Tuning a minibinder against a DUF3833 protein

The target is a DUF3833 domain-containing protein from Actinomycetes.

Target sequence: MTSEPLDLREVFDRPWTGQARVVRPWWLRWVPFVPTGFDFRTEVVPTEDGAIVHDTQTFPDGRVWERTMHGRITGPGRWQMTADDMPGGAEIVVGPDGYAFAYTIWAPVLGPLRLPLRCTDEVRFDSADSLTDTIVFRFLGLHVGTLTMRLRRTAD

Starting binder sequence: SRRRVLAAFDEFVSEWLAYKSFVDRRRARRERGEDDEDDDEEEEEYEDAAGEAFADFLLALWAAN

Co-folded model of the target and the binder:
């Protein structure tokens, strides 16, 4: 007996917002451009065969970073995600309480410079209106940060 | 400068290779049931050295831009 996977298009029928915090190794704390946190907003627009995901990160200094991802449903509870900054995309297998997945992103570091970070990402829904997302970042296997984000489903 | 960035990158690669070599040797020892409690502290030392070199590389990039 198995529980049904979450329907992500129904879950994300409204924007979700919250705060992200990044815990860095001590040797990165003196590097001033490595972020410690940001405000996060995600909006999911359903399409015929999946969804378009619009993510917005707003940093304490007022910078805004926007990302768009495309999701295609490939089976029950299965999604293939792609994005311009995500070589190889990512496959998500959705459970009844969340999902976990891994991917590589070209992370902006300094101006036009990007570094490939391997991300291990876990999303857990704590309730119908609350989730926790934990992302571990590695550069060439070296742990360079852990992001913890708590999001709430918006009213309206 | 470009020279400073390249030198910092070379130092990072060197420290990273030492770290990776230790991790690979530790993994092999674990597969043989030979893990040592001191290995956690030693791995942290290699990781910190690689991390400091990575931070130095990032700072060199920042100074060059």
């Amino acid at each position: 007996m198995t529980s049904e996977p979450l329907d992500l298009r129904e879950v994300f029928d409204r924007p979700w917002t919250g705060q992200a915090r990044v815990v860095r190794p001590w040797w990165l704390r003196w590097v001033p451009f490595v972020p410690t946190g940001f405000d996060f907003r995600t909006e999911v627009v359903p399409t015929e065969d999946g969804a378009i995901v619009h993510d917005t990160q707003t940093f304490p200094d007022g910078r805004v970073w926007e990302r768009t991802m495309h999701g295609r449903i490939t089976g029950p509870g299965r999604w293939q995600m792609t994005a311009d900054d995500m070589p190889g995309g990512a496959e998500i297998v959705v459970g009844p309480d969340g999902y976990a997945f891994a991917y590589t992103i070209w992370a902006p570091v300094l101006g036009p410079l990007r570094l490939p970070l391997r991300c291990t990402d876990e999303v857990r829904f704590d309730s119908a209106d609350s989730l926790t997302d934990t992302i571990v970042f590695r550069f060439l296997g070296l742990h360079v940060g852990t992001l913890t984000m708590r999001l709430r489903r918006t009213a309206d | 400068s470009r020279r400073r960035v390249l030198a910092a990158f070379d130092e990072f690669v060197s420290e990273w290779l030492a770290y990776k070599s230790f991790v690979d040797r530790r993994r092999a020892r674990r597969e043989r049931g030979e893990d040592d409690e001191d290995d956690d502290e030693e791995e942290e030392e290699y990781e910190d050295a690689a991390g400091e070199a990575f931070a130095d590389f990032l700072l060199a990039l920042w100074a060059a831009n």

All structures and outcomes here are computed, and none has been measured in an experiment.

How would binding shift if the binder took on G51Y, E52D, A55G and N65Q? It would likely weaken greatly, and no reliable bound arrangement emerges. In the starting binder, Gly51 grazes target Trp27 and Leu142, while Glu52, Ala55 and Asn65 rest against target Trp26, Trp30 and Leu110, respectively. Tyrosine may crowd the space at 51, and glycine at 55 may loosen the second helix, but the effects cannot be separated.

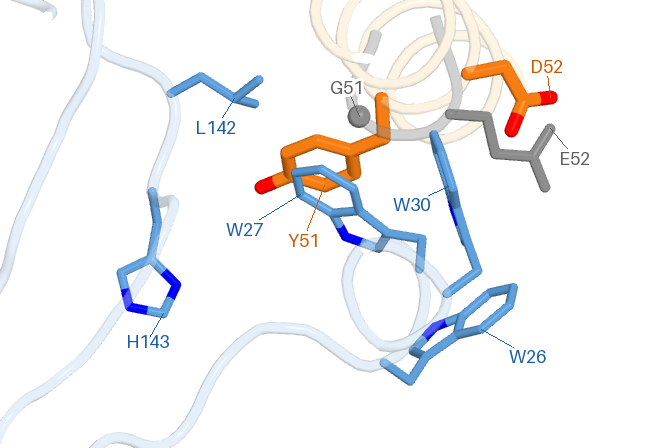
G51Y and E52D, with old side chains gray and new ones orange, near target Trp26, Trp27 and Leu142 in blue. In every panel, a dashed line is a polar contact in that particular model; only those that persist from model to model count as bonds in the text.

Should the combination W16L, A50E, A55F and L58I be avoided? Yes, predicted binding drops steeply, leaving the binder's placement uncertain. Trp16, on the binder's first helix, lies against target Leu140 and hydrogen-bonds to its backbone, which a leucine side chain cannot do. The other substitutions put a charge near target Leu142, bulk beside Trp30 and different branching beside Val31, and any could contribute.

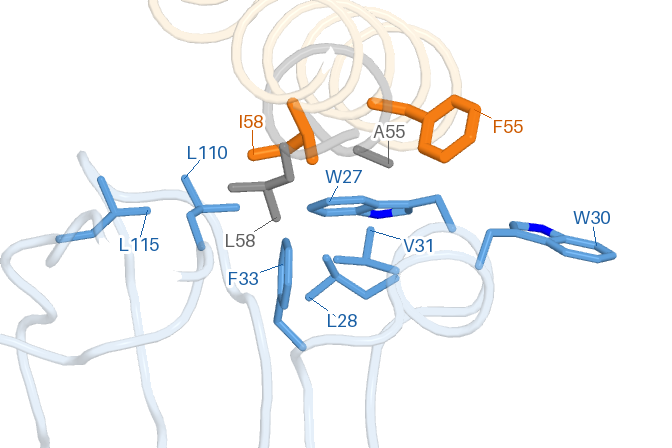
L58I and A55F near target Trp30, Val31 and Phe33.

What consequence do F12W and L58H have for binding? Modelled binding becomes much weaker, with no trustworthy complex. Binder Phe12 sits against target Phe139 and Leu140, and binder Leu58 against target Val31. Tryptophan may be too large for the first spot, or histidine too polar for the second.

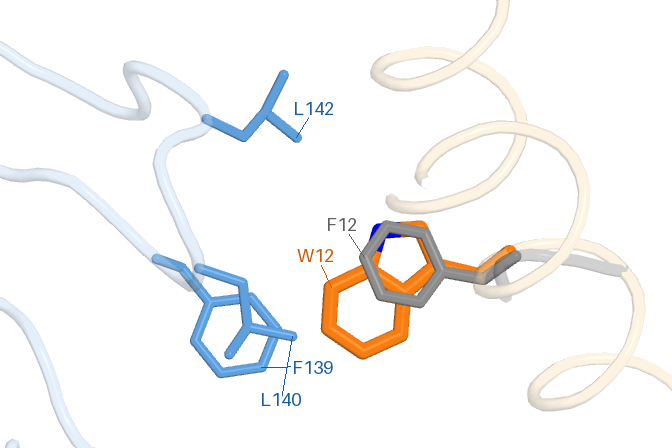
F12W, overlaid on the starting pose, near target Phe139, Leu140 and Leu142.

Is it true that A50K with E52H would impair recognition of the target? True, it is predicted to suffer badly, and the binder finds no dependable position. Binder Ala50 just reaches target Leu142, and binder Glu52 leans on target Trp26. A charged lysine could be a poor neighbor for leucine, though the histidine may matter as much.

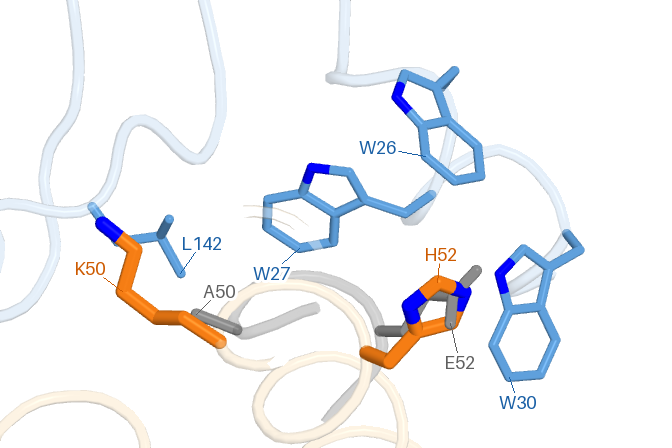
E52H and A50K near target Trp26, Trp27 and Leu142.

Is a variant with E52S, F54W, L58D and W62F a worse binder than the current lead, still the starting design? Yes, it is expected to bind far worse, and its docking is unresolved. Binder Phe54 nestles among target Leu28, Leu115, Phe139, Leu142 and Val144, where tryptophan may not fit. Aspartate at 58 would bring a charge against target Val31, and the smaller side chains at 52 and 62 may cover less surface.

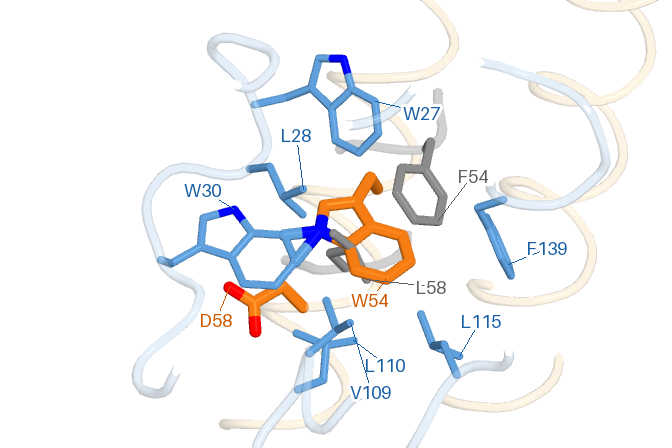
F54W and L58D near target Leu28, Leu115 and Phe139.

How would binding shift with W62I alone? It would likely weaken. Near the end of the second helix, binder Trp62 spans target Pro32, Phe33 and Leu110, whereas isoleucine reaches only Leu110. Proline and phenylalanine both stack well against aromatic rings, which suggests that this patch needs a broad, flat face as well as hydrophobicity.

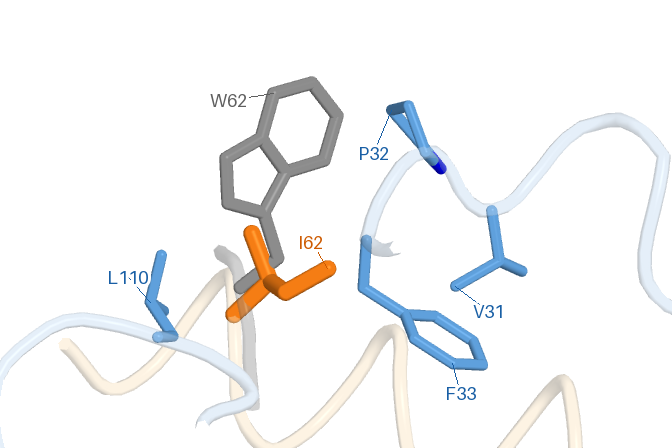
W62I near target Pro32, Phe33 and Leu110.

Should Y19F with L61F be avoided? No, the pair boosts predicted binding, and this variant becomes the current lead. Binder Tyr19 has no consistent partner, but Phe19, lacking the hydroxyl, settles against target Gly141 and Leu142. Binder Phe61 keeps the leucine's contact with target Leu113 and adds Leu110. Either substitution could help by burying more nonpolar surface.

Elsewhere, binder Glu47 gains a hydrogen bond to the backbone of target His143, and binder Asp48 gains one to target Trp27. Binder Ala50 closes on target Leu142, while binder Phe54 lets go of target Leu28 and Leu142.

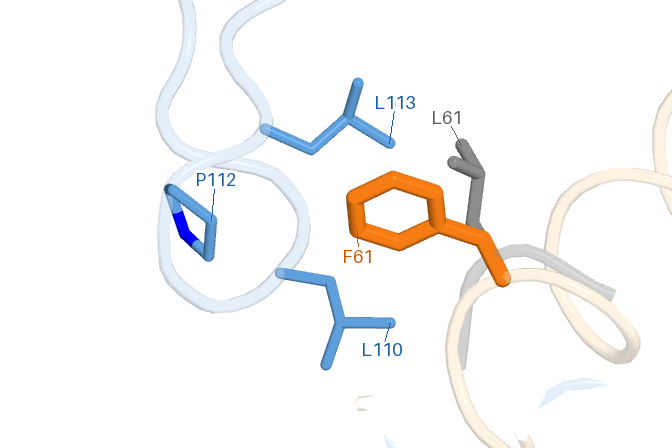
L61F near target Leu110, Pro112 and Leu113.

What do E52Q, F54S, L59R and F61L together do to binding? It is computed to become much weaker, with no convincing complex. In the current lead, Phe54 covers target Leu115 and Phe139, and binder Leu59 meets target Val31. A small serine and a charged arginine seem poor replacements on such oily surfaces, and the variant also gives up the ring at 61.

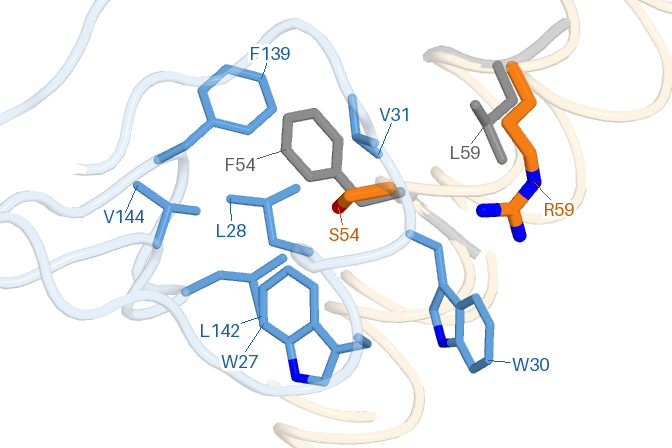
F54S and L59R, overlaid on the earlier pose, near target Val31, Phe139 and Leu142.

Would F12V, A50L, F57L and F61A impair recognition? Yes, the predicted loss is large, and the new contacts cannot be reliably placed. Binder Phe12 now touches target Phe139, Leu140 and Leu142, binder Phe57 skims target Leu113, and binder Phe61 covers target Leu110 and Leu113. Removing these rings probably leaves gaps that a larger residue at 50 cannot make up for.

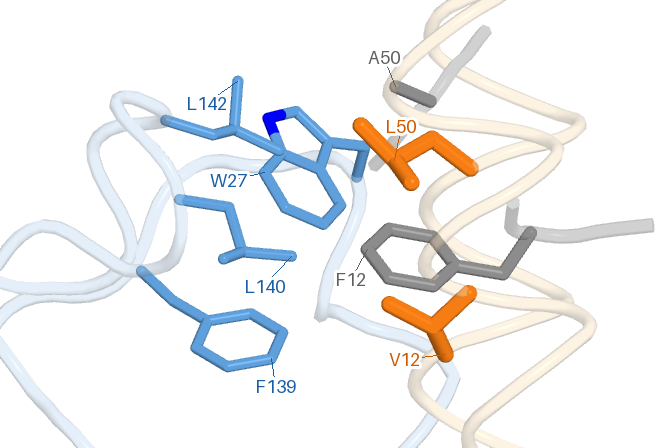
F12V and A50L near target Phe139, Leu140 and Leu142.

Is the binder worse than the current lead after F12Y, A50S, E52A and F61D? Yes, it is predicted to bind far worse, without a clear bound position. Aspartate at 61 would face target Leu110 and Leu113, and the new hydroxyls at 12 and 50 would lie near target Leu142. Burying polar groups without partners is costly and could explain the result, as might trimming binder Glu52 beside target Trp26.

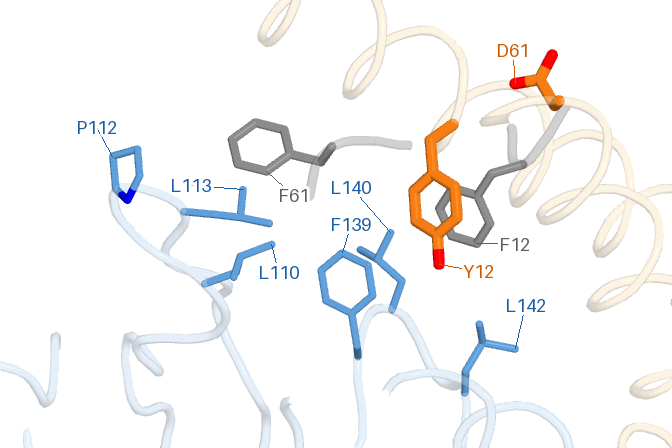
F12Y and F61D, overlaid on the earlier pose, near target Leu110, Leu113 and Phe139.

How would binding shift if the binder took on E44Q and W62Y? It would probably stay about the same, so the current lead is kept. Binder position 44 has no lasting contact in either form. Tyrosine at 62 loses target Pro32 but holds Phe33 and Leu110, suggesting that a smaller aromatic ring can do what isoleucine cannot.

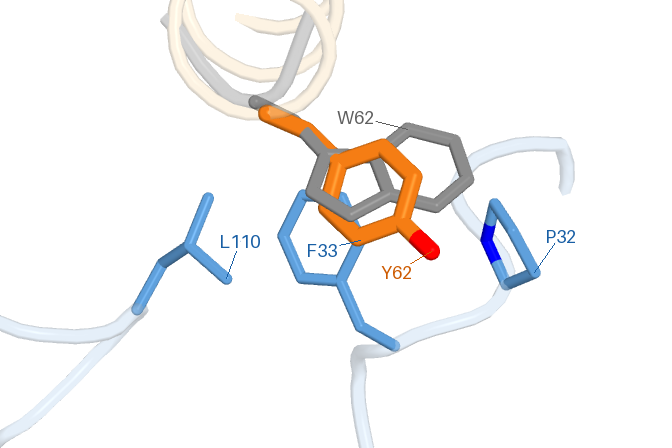
W62Y near target Pro32, Phe33 and Leu110.

Should the set D40E, E44Q, W62Y and N65Q be avoided? No, it improves modelled binding, and all four substitutions pass into the current lead. Binder positions 40 and 44 make no regular contact, and Tyr62 here covers target Pro32, Phe33 and Leu110. At the binder's tip, Gln65 reaches target Leu110, which the shorter Asn65 no longer holds. Binder Glu47 also meets target Leu142, and binder Glu52 meets target Trp27. Comparison with the previous variant points to D40E, N65Q or both, at least alongside the other two.

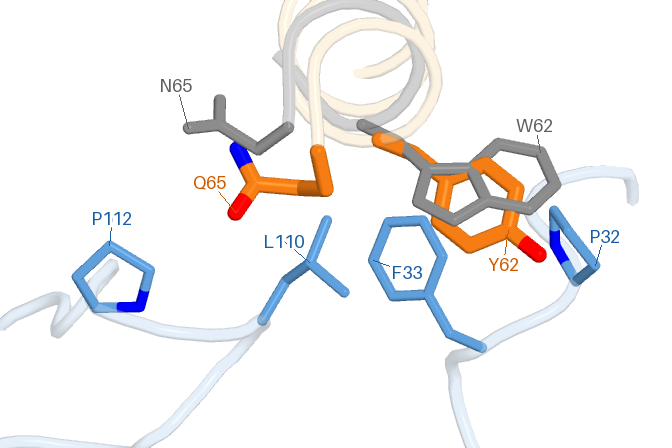
W62Y and N65Q near target Pro32, Phe33, Leu110 and Pro112.

What consequence do A50F and F61M have? Predicted binding becomes weaker. Binder Phe61 lies across target Leu110, Pro112 and Leu113, but the flexible methionine only brushes the leucines. Binder Phe50 adds target Leu140 to its contact with Leu142, yet binder Phe12 and Phe19 lose that Leu142, and binder Trp16 loses its hydrogen bond. The new ring may be displacing the first helix. Fresh contacts from binder Phe54 to target Leu142 and binder Ala55 to target Trp27 apparently do not compensate.

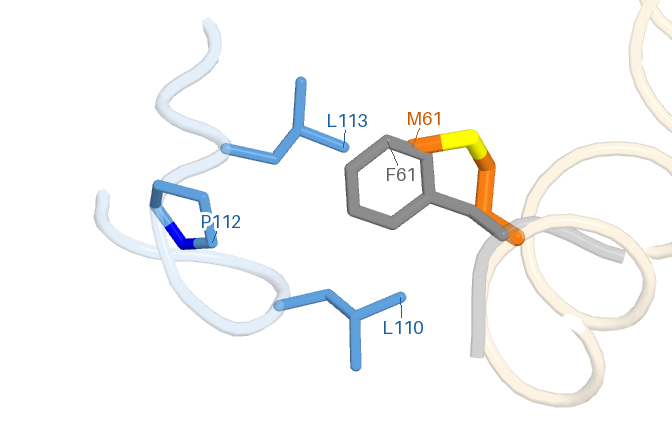
F61M near target Leu110, Pro112 and Leu113.

Is it true that L58F with Y62I would impair recognition? True, and severely so in the prediction. Binder Leu58 now touches target Phe33, and phenylalanine adds Val31, but isoleucine at 62 again gives up target Pro32 and Phe33. Binder Phe12 also parts from target Phe139, and binder Asp48 and Glu52 stop leaning on target Trp27. The earlier W62I result makes the missing ring a likely contributor, without clearing L58F.

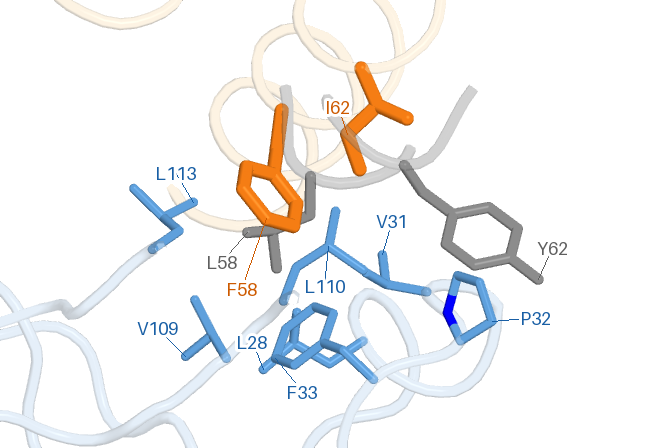
L58F and Y62I near target Val31, Pro32, Phe33 and Leu110.

Is the binder worse after A18P than the current lead is? No, it is predicted to bind better, and the substitution is carried forward. Neither alanine nor proline at this first-helix position engages the target consistently, and the only contact change is that binder Glu52 leaves target Trp27. Proline often bends a helix, but the contacts do not explain the gain.

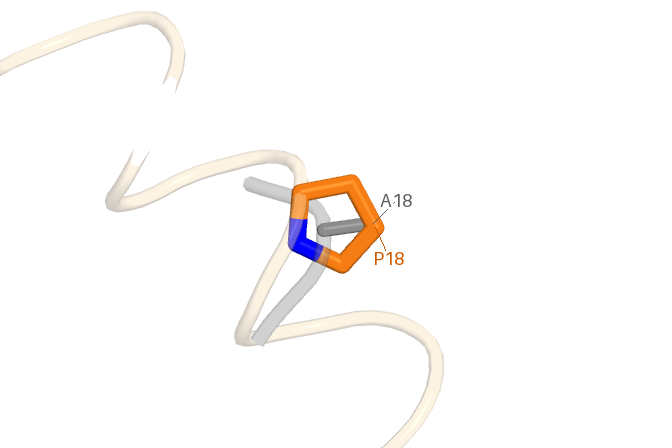
A18P, with no target residue near enough to be drawn.

How would binding shift with E47M and Q65M? It would likely weaken sharply. Binder Glu47 rests on target Leu142 and hydrogen-bonds to the His143 backbone, whereas methionine loses the bond and scarcely reaches Leu142. Neighboring binder Asp48 loses both its contact with target Trp26 and its bond to Trp27. Binder Met65 settles on target Gly111 and Pro112, where Gln65 now only skims Leu110 and Pro112, but that seems too little to offset the lost polar anchors.

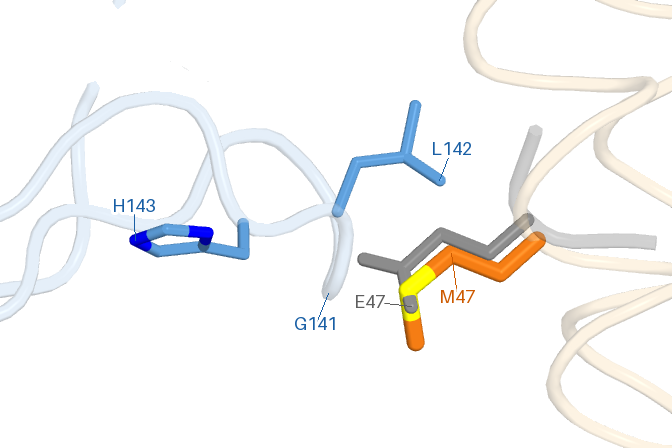
E47M near target Gly141, Leu142 and His143.

The best design overall is the variant that adds A18P to Y19F, D40E, E44Q, L61F, W62Y and N65Q. It is predicted to bind far better than the start, with a confidently modelled interface.

Final binder sequence: SRRRVLAAFDEFVSEWLPFKSFVDRRRARRERGEDDEDDEEEEQEYEDAAGEAFADFLLAFYAAQ

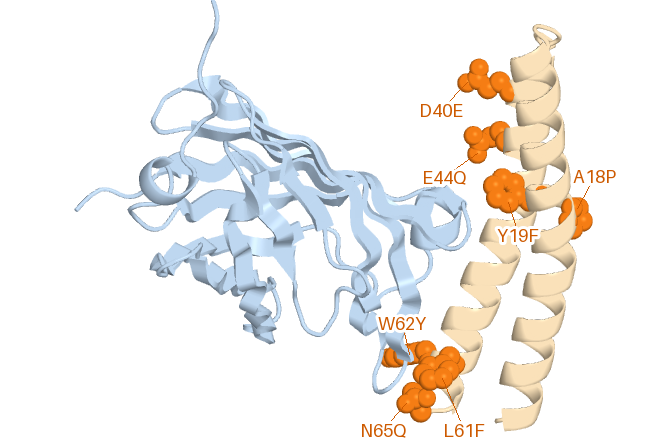
The whole final complex, with the target pale blue, the binder pale orange and side chains that differ from the start as orange spheres.

The predictions favor a binder that covers this target's hydrophobic surface with aromatic side chains. On the first helix, Phe12, Trp16 and Phe19 cover the target stretch from Phe139 to Leu142. On the second, Phe54 sits among target Leu28, Leu115 and Phe139, binder Leu59 meets target Val31, and binder Phe61 covers target Leu110, Pro112 and Leu113. Binder position 62 does well with tryptophan or tyrosine against target Phe33 and Leu110, and less well with isoleucine.

They also favor keeping the hydrogen bonds from binder Trp16 and Glu47 to the target backbone at Leu140 and His143, and from binder Asp48 to target Trp27. The best design retains a small Ala50 beside target Leu142 and its Glu52 beside target Trp26, while binder Pro18 helps for no evident reason. Variants that put charged or polar groups on the oily patches, remove interface rings or enlarge binder position 50 are predicted to fare poorly, although most of those warnings rest on several substitutions made together.